Researcher: The surface for our nanobody to cover is one face of a helix, with nearby strand and loop residues, on a YolD-like family protein from Bacillaceae.

Target: MAHDRGSIKWTSLMIPEHVELLKRTWEELERKQKPMIDEQRQEEINVKLQMALKDALTVEIQYFENHDYHKVKGKIGNIDLQNKHIKIVDHCLPLENIIDVYVD

Starting nanobody: EVQLVESGGGLVQAGGSLRLSCAASGFISIFDDKTWYRQAPGKEREWVAAIDFNDIITYADSVKGRFTISRDNSKNTVYLQMNSLKPEDTAVYYCNVRNPFLLGPNKDYWGQGTQVTVSS

Backbone model:
């Protein structure tokens, strides 16, 4: 009578539920937290965005979305004061998600 | 930090003229609204004239035709030209700038005021 190969059984003991749990745990460890922006940085960002809109300057905006940092570079198309959004290139970003602004 | 300094007040005879200036130091939003208020002794502060960021101008009925608001954005300065002054125009005149911040709360800035005294 043939035993099933022990090394093969070890491989088949990695059931899908355990793999999925490890992936979820790993994803939670990789998630980042939104940083706090103090009042001084908020004022600096306010100044930079408005000057860049007025003078049609190119900016690079770092923003936080979906638990990670992102960047977009280009000219500001519009700032929506009522809804607190900014349009830059093809992005429409909530102003509250902006972490930093660099002016070329 | 934004600071506002009014100037141009003083003592003038009825029928005379004064020009008030309000100079801002620091950053003023391109979306700002600028307003002149006044407060006579023992009375509540009263709105006088306003100019918004679109250059739409409004006046209180008591000053229409006599006062003119204007601004010079290159100098971050707003003006109030006051003609045909009356004793009832006697008050401390205040400059107000409403500065809508994109991140964080909106801020209002006030000057310390400049005295205008109109004698009969």
């Amino acid at each position: 009578m043939a035993h099933d190969r022990g090394s093969i059984k070890w491989t088949s003991l990695m059931i899908p539920e355990h793999v999925e749990l490890l992936k979820r745990t790993w994803e939670e460890l990789e998630r980042k937290q939104k940083p706090m922006i103090d009042e001084q940085r908020q004022e600096e960002i306010n100044v930079k965005l408005q000057m860049a809109l007025k003078d049609a300057l190119t900016v690079e905006i770092q923003y936080f979305e979906n638990h990670d940092y992102h960047k977009v570079k280009g000219k500001i198309g519009n700032i929506d004061l009522q809804n607190k959004h900014i349009k830059i290139v093809d992005h429409c970003l909530p102003l509250e998600n902006i972490i930093d602004v660099y002016v070329d | 930090e934004v600071q506002l300094v009014e100037s141009g007040g003083g003592l003038v005879q009825a029928g005379g003229s004064l020009r008030l200036s309000c100079a801002a130091s620091g950053f003023i939003s391109i979306f700002d609204d600028k307003t002149w208020y006044r407060q006579a002794p023992g009375k509540e502060r009263e709105w006088v004239a306003a100019i918004d960021f679109n250059d739409i101008i409004t006046y209180a009925d008591s000053v229409k035709g006599r006062f003119t608001i204007s601004r010079d954005n290159s100098k971050n300065t707003v003006y109030l030209q006051m003609n045909s002054l009356k004793p009832e125009d006697t008050a401390v005149y205040y400059c107000n700038v409403r500065n809508p911040f994109l991140l964080g709360p909106n801020k209002d800035y006030w000057g310390q005021g400049t005295q205008v005294t109109v004698s009969s």

Modeller: Every structure and outcome here is a computed prediction, with no binding measurements behind it. Numbering is sequential along each chain, and changes are always in the nanobody. The starting design, our first template, has no reliably placed complex.

Researcher: What does Ser29→Leu + Phe101→Leu + Asn106→Val do?

Modeller: It comes out behind in the prediction. These CDR1 and CDR3 changes leave the placement uncertain, so no contacts explain the decline.

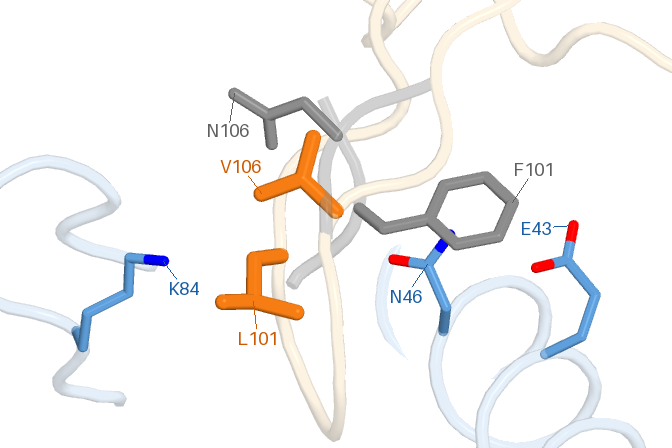
Phe101→Leu + Asn106→Val near target Glu43, Asn46 and Lys84, with old side chains gray, new ones orange and target residues blue. These views use one predicted model apiece and draw its polar contacts as dashes; the description keeps to bonds found in a majority of the models.

Researcher: And Phe53→Tyr + Phe101→Lys?

Modeller: The calculation favors it, making it the template. A defined complex appears: Tyr53 in CDR2 rests on target Leu81, while Lys101 forms a salt bridge with target Glu43 and a backbone hydrogen bond to target Lys84. Charge pairing plausibly helps, though either change could be responsible.

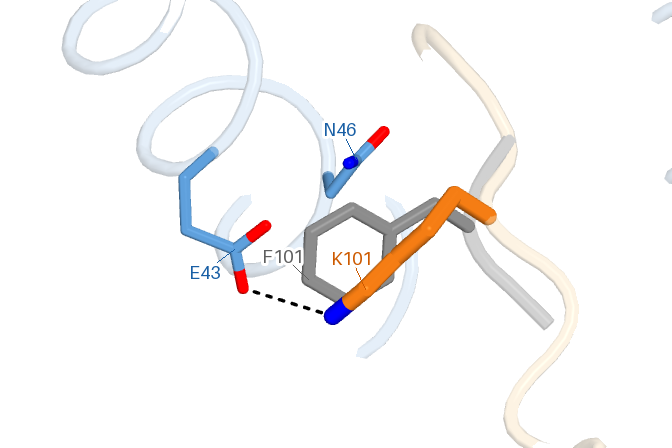
Phe101→Lys beside target Glu43 and Asn46.

Researcher: What about Tyr53→Thr?

Modeller: It falls far behind in the prediction, with no dependable placement. Threonine is probably too short to cover target Leu81 as the ring does.

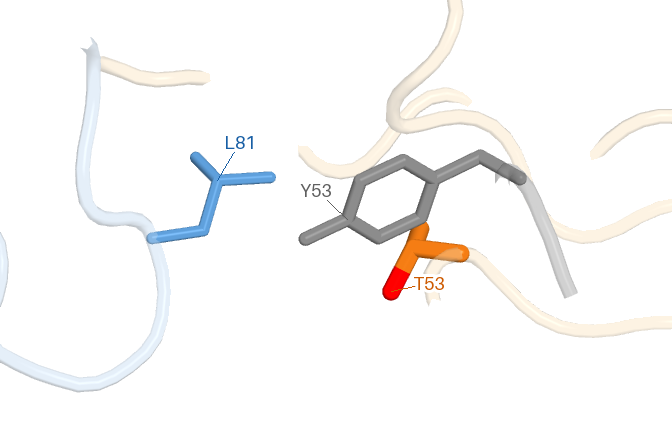
Tyr53→Thr beside target Leu81.

Researcher: How does Phe27→Trp + Ser29→Gly + Gly104→Ala fare?

Modeller: The modelled interface improves, and all three carry forward. Trp27 lays a larger ring on target Val47 and Gln50, where phenylalanine sat. Gly29 gives up serine's hydrogen bond to Gln50, and position 104 still only grazes target Gln42. The binder's Ile30 gains target Lys54, while its Leu103 loses a backbone hydrogen bond to target Asn46. This candidate cannot apportion the credit.

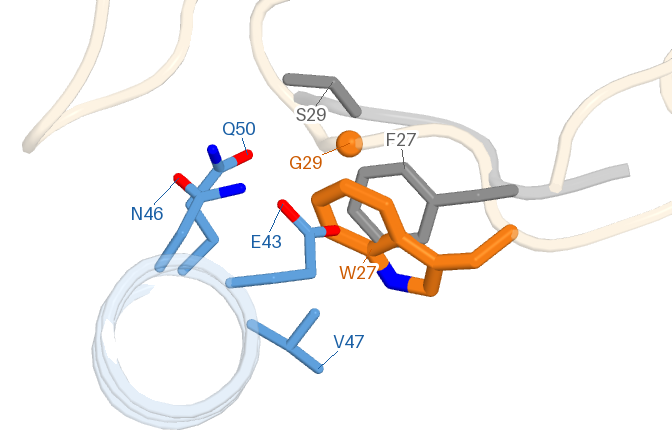
Phe27→Trp + Ser29→Gly near target Val47 and Gln50.

Researcher: Phe31→Asn + Leu103→Asp?

Modeller: That is strongly disfavored by the calculation, and the placement becomes uncertain. In the template, Phe31 covers target Gln50, Leu53, Ile79 and Leu81, and Leu103 meets target Gln42, Ile45 and Leu95. Polar replacements probably suit these largely hydrophobic patches poorly.

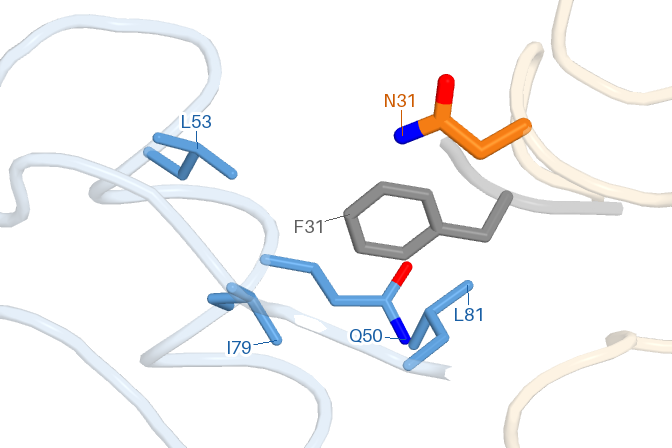
Phe31→Asn, overlaid on the template's pose, near target Gln50, Leu53, Ile79 and Leu81.

Researcher: What happens with Trp27→Ser + Phe31→Ser + Leu102→Met?

Modeller: Predicted affinity decreases sharply, leaving no trustworthy complex. The serines strip CDR1 of its rings, while methionine replaces a leucine nestled among target Asn46, Leu49, Gln50, Ile79 and Leu95. Lost hydrophobic coverage is a likely cause, but methionine's share is unknown.

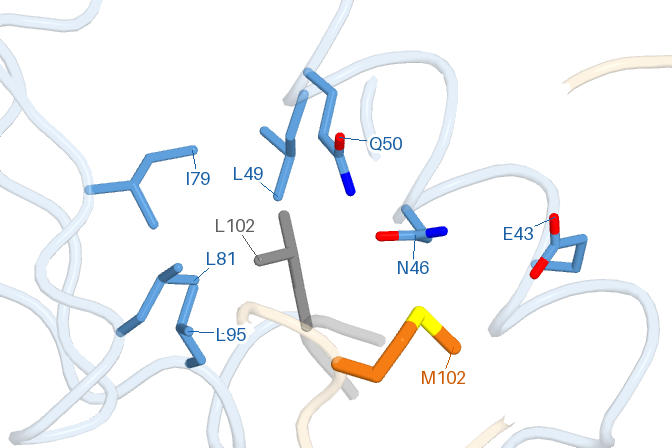
Leu102→Met, overlaid on the template's pose, near target Leu49, Ile79 and Leu95.

Researcher: And Trp27→Asp + Ile30→Tyr + Phe31→Val?

Modeller: It is predicted to destabilize the complex greatly, with no settled orientation. Aspartate brings charge to the site by target Val47, and valine shrinks the side chain facing target Ile79 and Leu81. Tyrosine may crowd target Gln50, Leu53 and Lys54, where isoleucine fits.

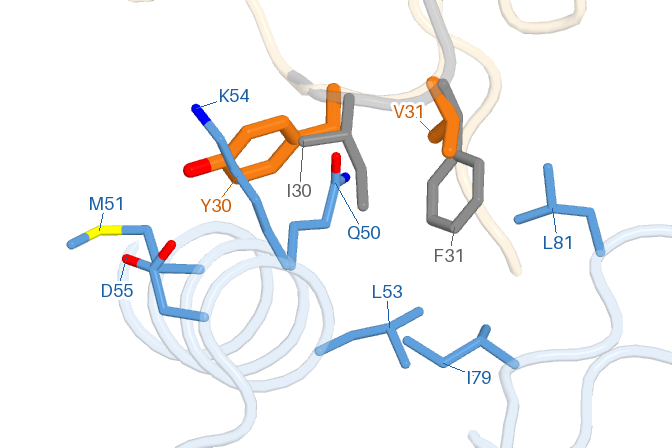
Ile30→Tyr + Phe31→Val, overlaid on the template's pose, near target Gln50, Leu53, Lys54 and Leu81.

Researcher: What does Pro100→His do in CDR3?

Modeller: Predicted affinity increases, and this becomes the template. His100 keeps proline's contact with target Leu81 and adds a backbone hydrogen bond to target Gln50. Trp27 gains target Met51 and Lys101 settles against target Glu43 and Asn46, though Leu102 loses its packing on Asn46. Removing proline's backbone constraint may let the loop seat better.

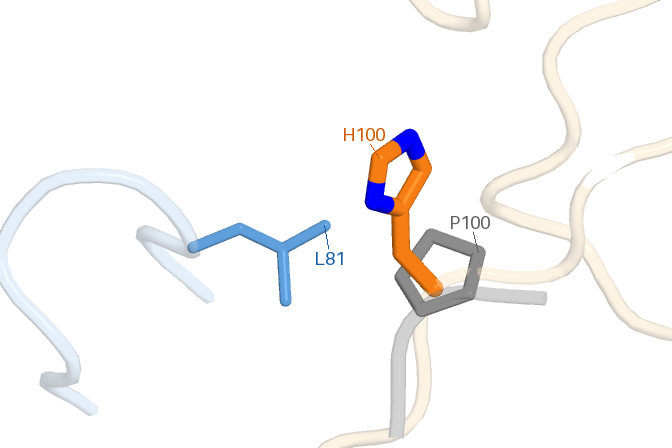
Pro100→His beside target Leu81.

Researcher: Leu103→Phe?

Modeller: The prediction is essentially level, so the template stays. The ring keeps leucine's partners and adds target Asn46 and Leu49. Leu102 regains Asn46 but loses target Gln50, and Lys101 loses packing on target Glu43 and Asn46, so gains and losses may cancel.

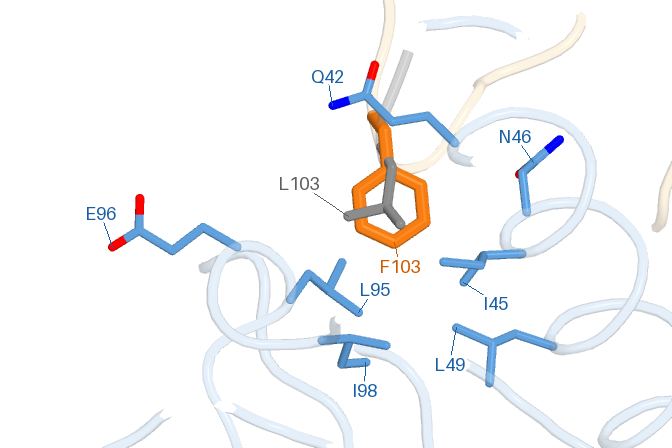
Leu103→Phe among target Gln42, Ile45, Asn46, Leu49 and Leu95.

Researcher: And Leu103→Asn?

Modeller: The modelled interface deteriorates markedly. Asparagine hydrogen-bonds to the backbone of target Leu95 and touches target Glu96, but leaves Gln42 and Ile45. Lys101 also loses packing. The polar bond apparently cannot replace hydrophobic contact with the helix.

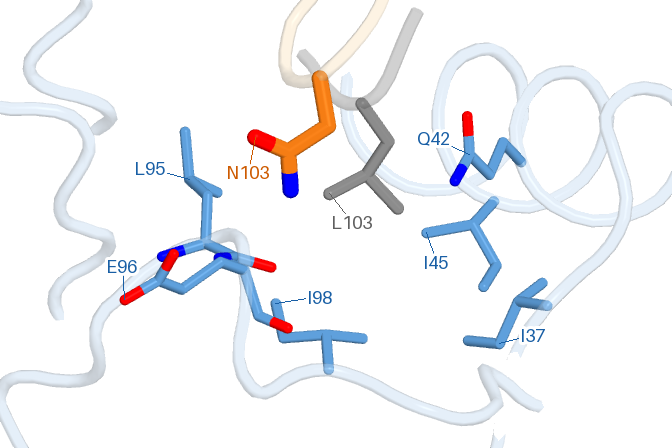
Leu103→Asn near target Gln42, Ile45, Leu95 and Glu96.

Researcher: How about Lys101→Asp + Leu103→Trp?

Modeller: It comes out behind in the prediction. Asp101 hydrogen-bonds to target Asn46, but puts a negative charge beside target Glu43 in place of the salt bridge. Trp103 keeps leucine's partners and adds Asn46, while Leu102 slips off target Gln50 and Ile79. Repulsion is plausible, though tryptophan's bulk may contribute.

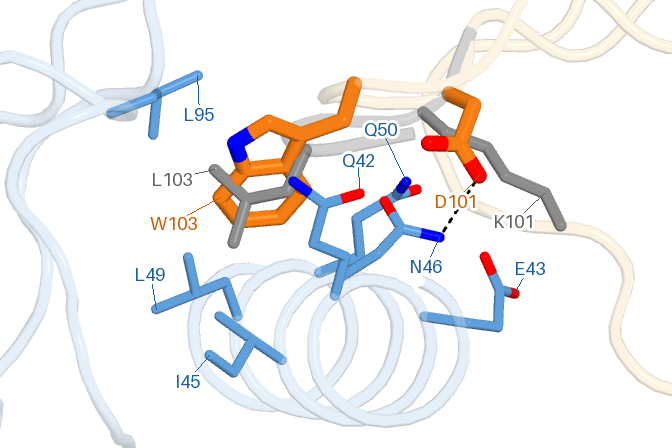
Lys101→Asp + Leu103→Trp near target Glu43, Ile45, Asn46 and Leu95.

Researcher: Phe31→Leu + Lys101→Phe?

Modeller: The calculation disfavors it heavily. Leu31 retains target Gln50 and Leu81 and adds a backbone hydrogen bond to Gln50, but misses Leu53 and Ile79. Phe101 lies against target Glu43 and Asn46 with no charge to pair. Either loss could matter.

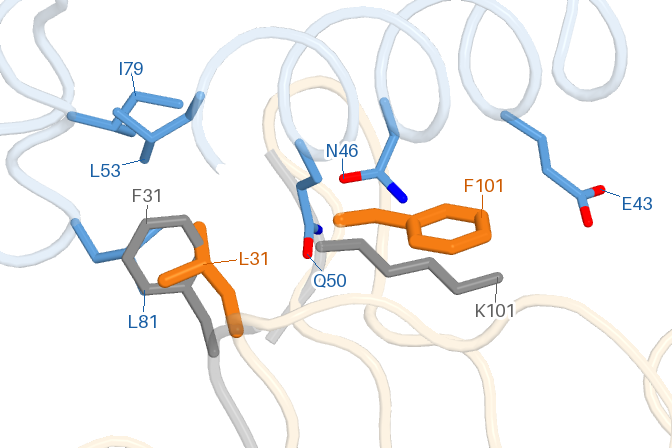
Phe31→Leu + Lys101→Phe near target Glu43, Leu53, Ile79 and Leu81.

Researcher: What about Ile30→Gly + Leu102→Phe?

Modeller: It lands far behind in the prediction, without a reliable placement. Glycine removes the side chain lying on target Gln50, Leu53 and Lys54. Phenylalanine may also be too large for leucine's niche among target Leu49, Ile79 and Leu95.

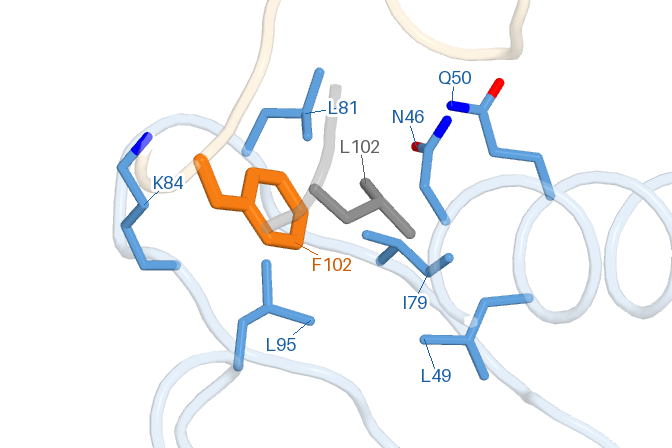
Leu102→Phe, overlaid on the template's pose, near target Leu49, Ile79 and Leu95.

Researcher: And Ile30→Val + Leu103→Tyr?

Modeller: Predicted affinity decreases steeply, and the nanobody shifts. Val30 trades target Leu53 and Lys54 for Asn46 and Val47. Tyr103 leaves target Ile45 and Leu95 for Ile37 and Glu96, hydrogen-bonding to the backbone of Glu96 and Ile98. Its hydroxyl may encourage a poorer arrangement, but valine could also be responsible.

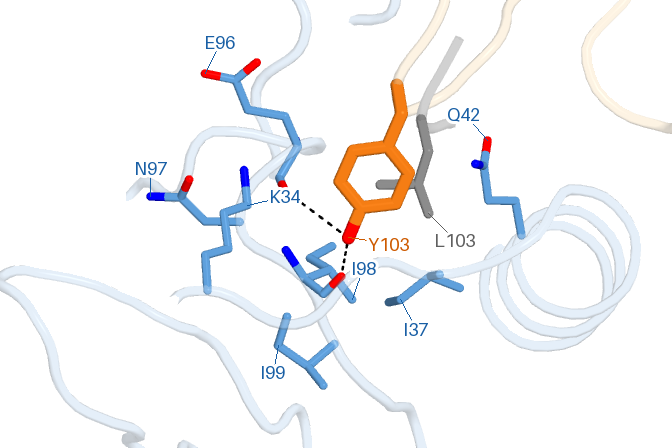
Leu103→Tyr, with the template overlaid on the new pose, near target Ile37, Gln42, Glu96 and Ile98.

Researcher: What does Asp32→Asn + Leu103→Phe give?

Modeller: The pair is predicted to stabilize the complex and becomes the template. Phe103 again extends leucine's coverage to target Asn46 and Leu49. Position 32 in CDR1 has no persistent target contact either way. Since phenylalanine alone is neutral, the gain seems to involve Asn32, alone or in combination, for reasons the contacts don't reveal.

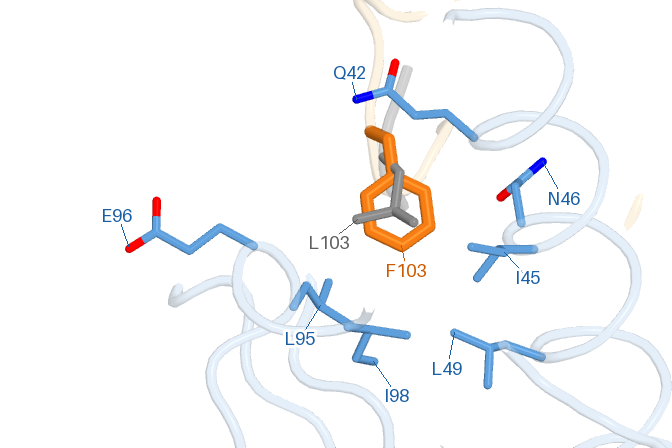
Leu103→Phe among target Gln42, Ile45, Asn46, Leu49 and Leu95.

Researcher: Gly29→Ser?

Modeller: The calculation disfavors it, although serine restores a hydrogen bond to target Gln50, which glycine only brushes. Perhaps glycine permits a backbone shape that suits CDR1 better.

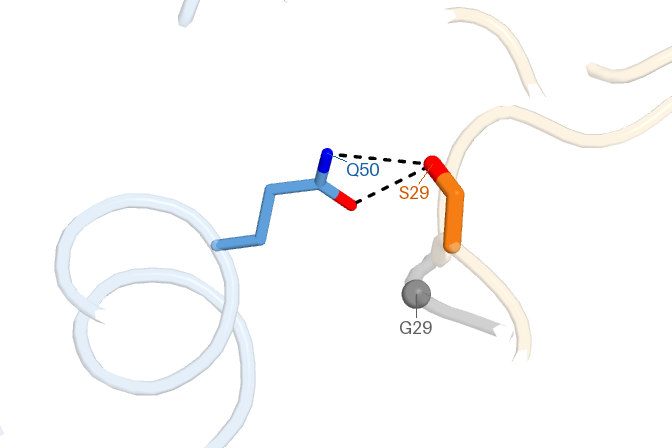
Gly29→Ser beside target Gln50.

Researcher: And Asn106→Ser?

Modeller: It comes out ahead in the prediction, and serine joins the template. Neither residue makes lasting contact with the target from this CDR3 position, so the contacts leave the gain unexplained.

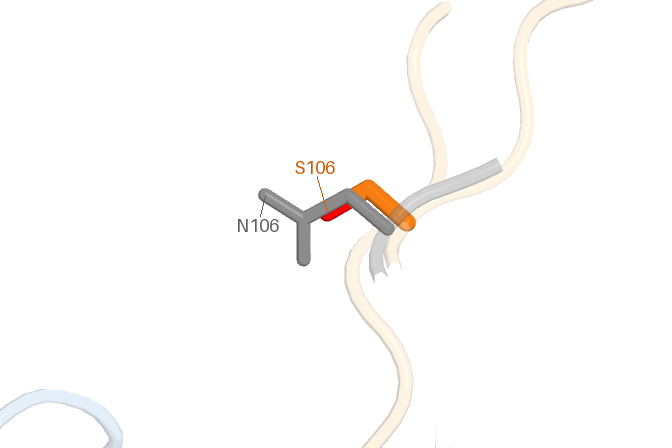
Asn106→Ser, with no target residue close enough to draw.

Researcher: What about Phe103→Asn?

Modeller: The modelled interface deteriorates. Asparagine touches target Leu95 and bonds to its backbone, but abandons Gln42, Ile45, Asn46 and Leu49. His100 also loses its hydrogen bond to target Gln50. Again, this patch seems to prefer hydrophobic coverage.

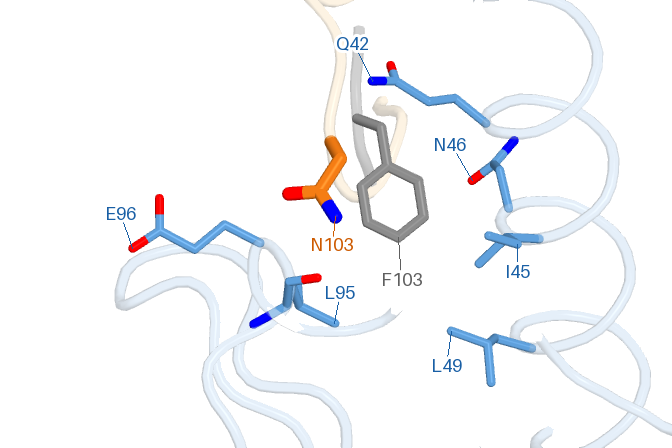
Phe103→Asn near target Gln42, Ile45, Leu49 and Leu95.

Researcher: And the binder's Lys34→Arg?

Modeller: Predicted affinity is about unchanged, so lysine stays. This CDR1 change preserves the charge, and neither side chain steadily engages the target.

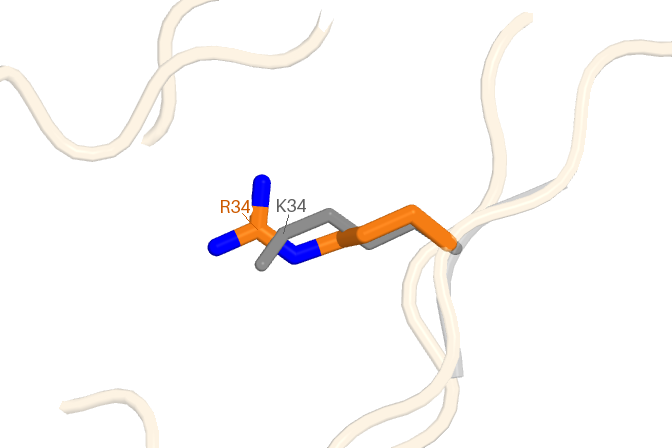
Lys34→Arg, with no target residue close enough to draw.

Researcher: Which design is best overall?

Modeller: The one carrying Phe27→Trp + Ser29→Gly + Asp32→Asn + Phe53→Tyr + Pro100→His + Phe101→Lys + Leu103→Phe + Gly104→Ala + Asn106→Ser. It is far ahead of the start in the prediction, with a confidently modelled interface.

Its sequence: EVQLVESGGGLVQAGGSLRLSCAASGWIGIFNDKTWYRQAPGKEREWVAAIDYNDIITYADSVKGRFTISRDNSKNTVYLQMNSLKPEDTAVYYCNVRNHKLFAPSKDYWGQGTQVTVSS

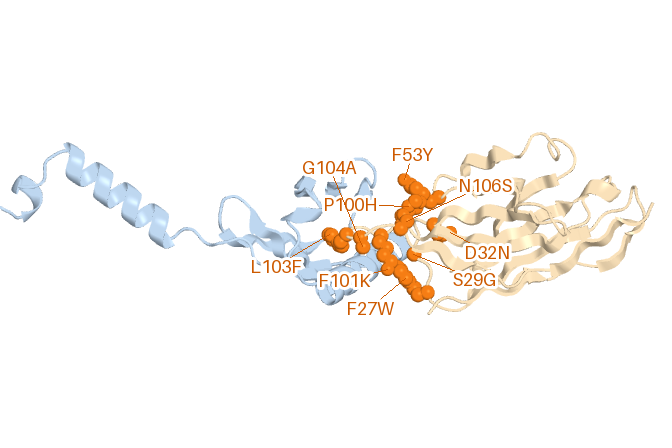
The final complex, target pale blue and binder pale orange, with side chains that differ from the start as orange spheres.

Researcher: So what does this target want from a binder?

Modeller: The predictions favor hydrophobic coverage along the helix and its neighbouring patch. CDR1 supplies Trp27 on target Val47 and Gln50, Ile30 on Leu53 and Lys54, and Phe31 reaching Ile79 and Leu81, with glycine preferred to serine at 29. Target Leu81 also takes the rings of Tyr53 and His100.

In CDR3, they favor a positive residue at 101 opposite target Glu43, leucine at 102 among target Leu49, Ile79 and Leu95, and leucine or phenylalanine at 103 over target Ile45 and Leu95. Backbone hydrogen bonds from Ile30 and His100 to target Gln50, and from Leu102 to Asn46, complete the interface.

They disfavor threonine at 53, asparagine at 103, and trading hydrophobic packing for a hydrogen bond. Shrinking positions 27, 30 or 31, enlarging 102 and removing the positive charge at 101 also look risky, though that evidence comes only from combined changes.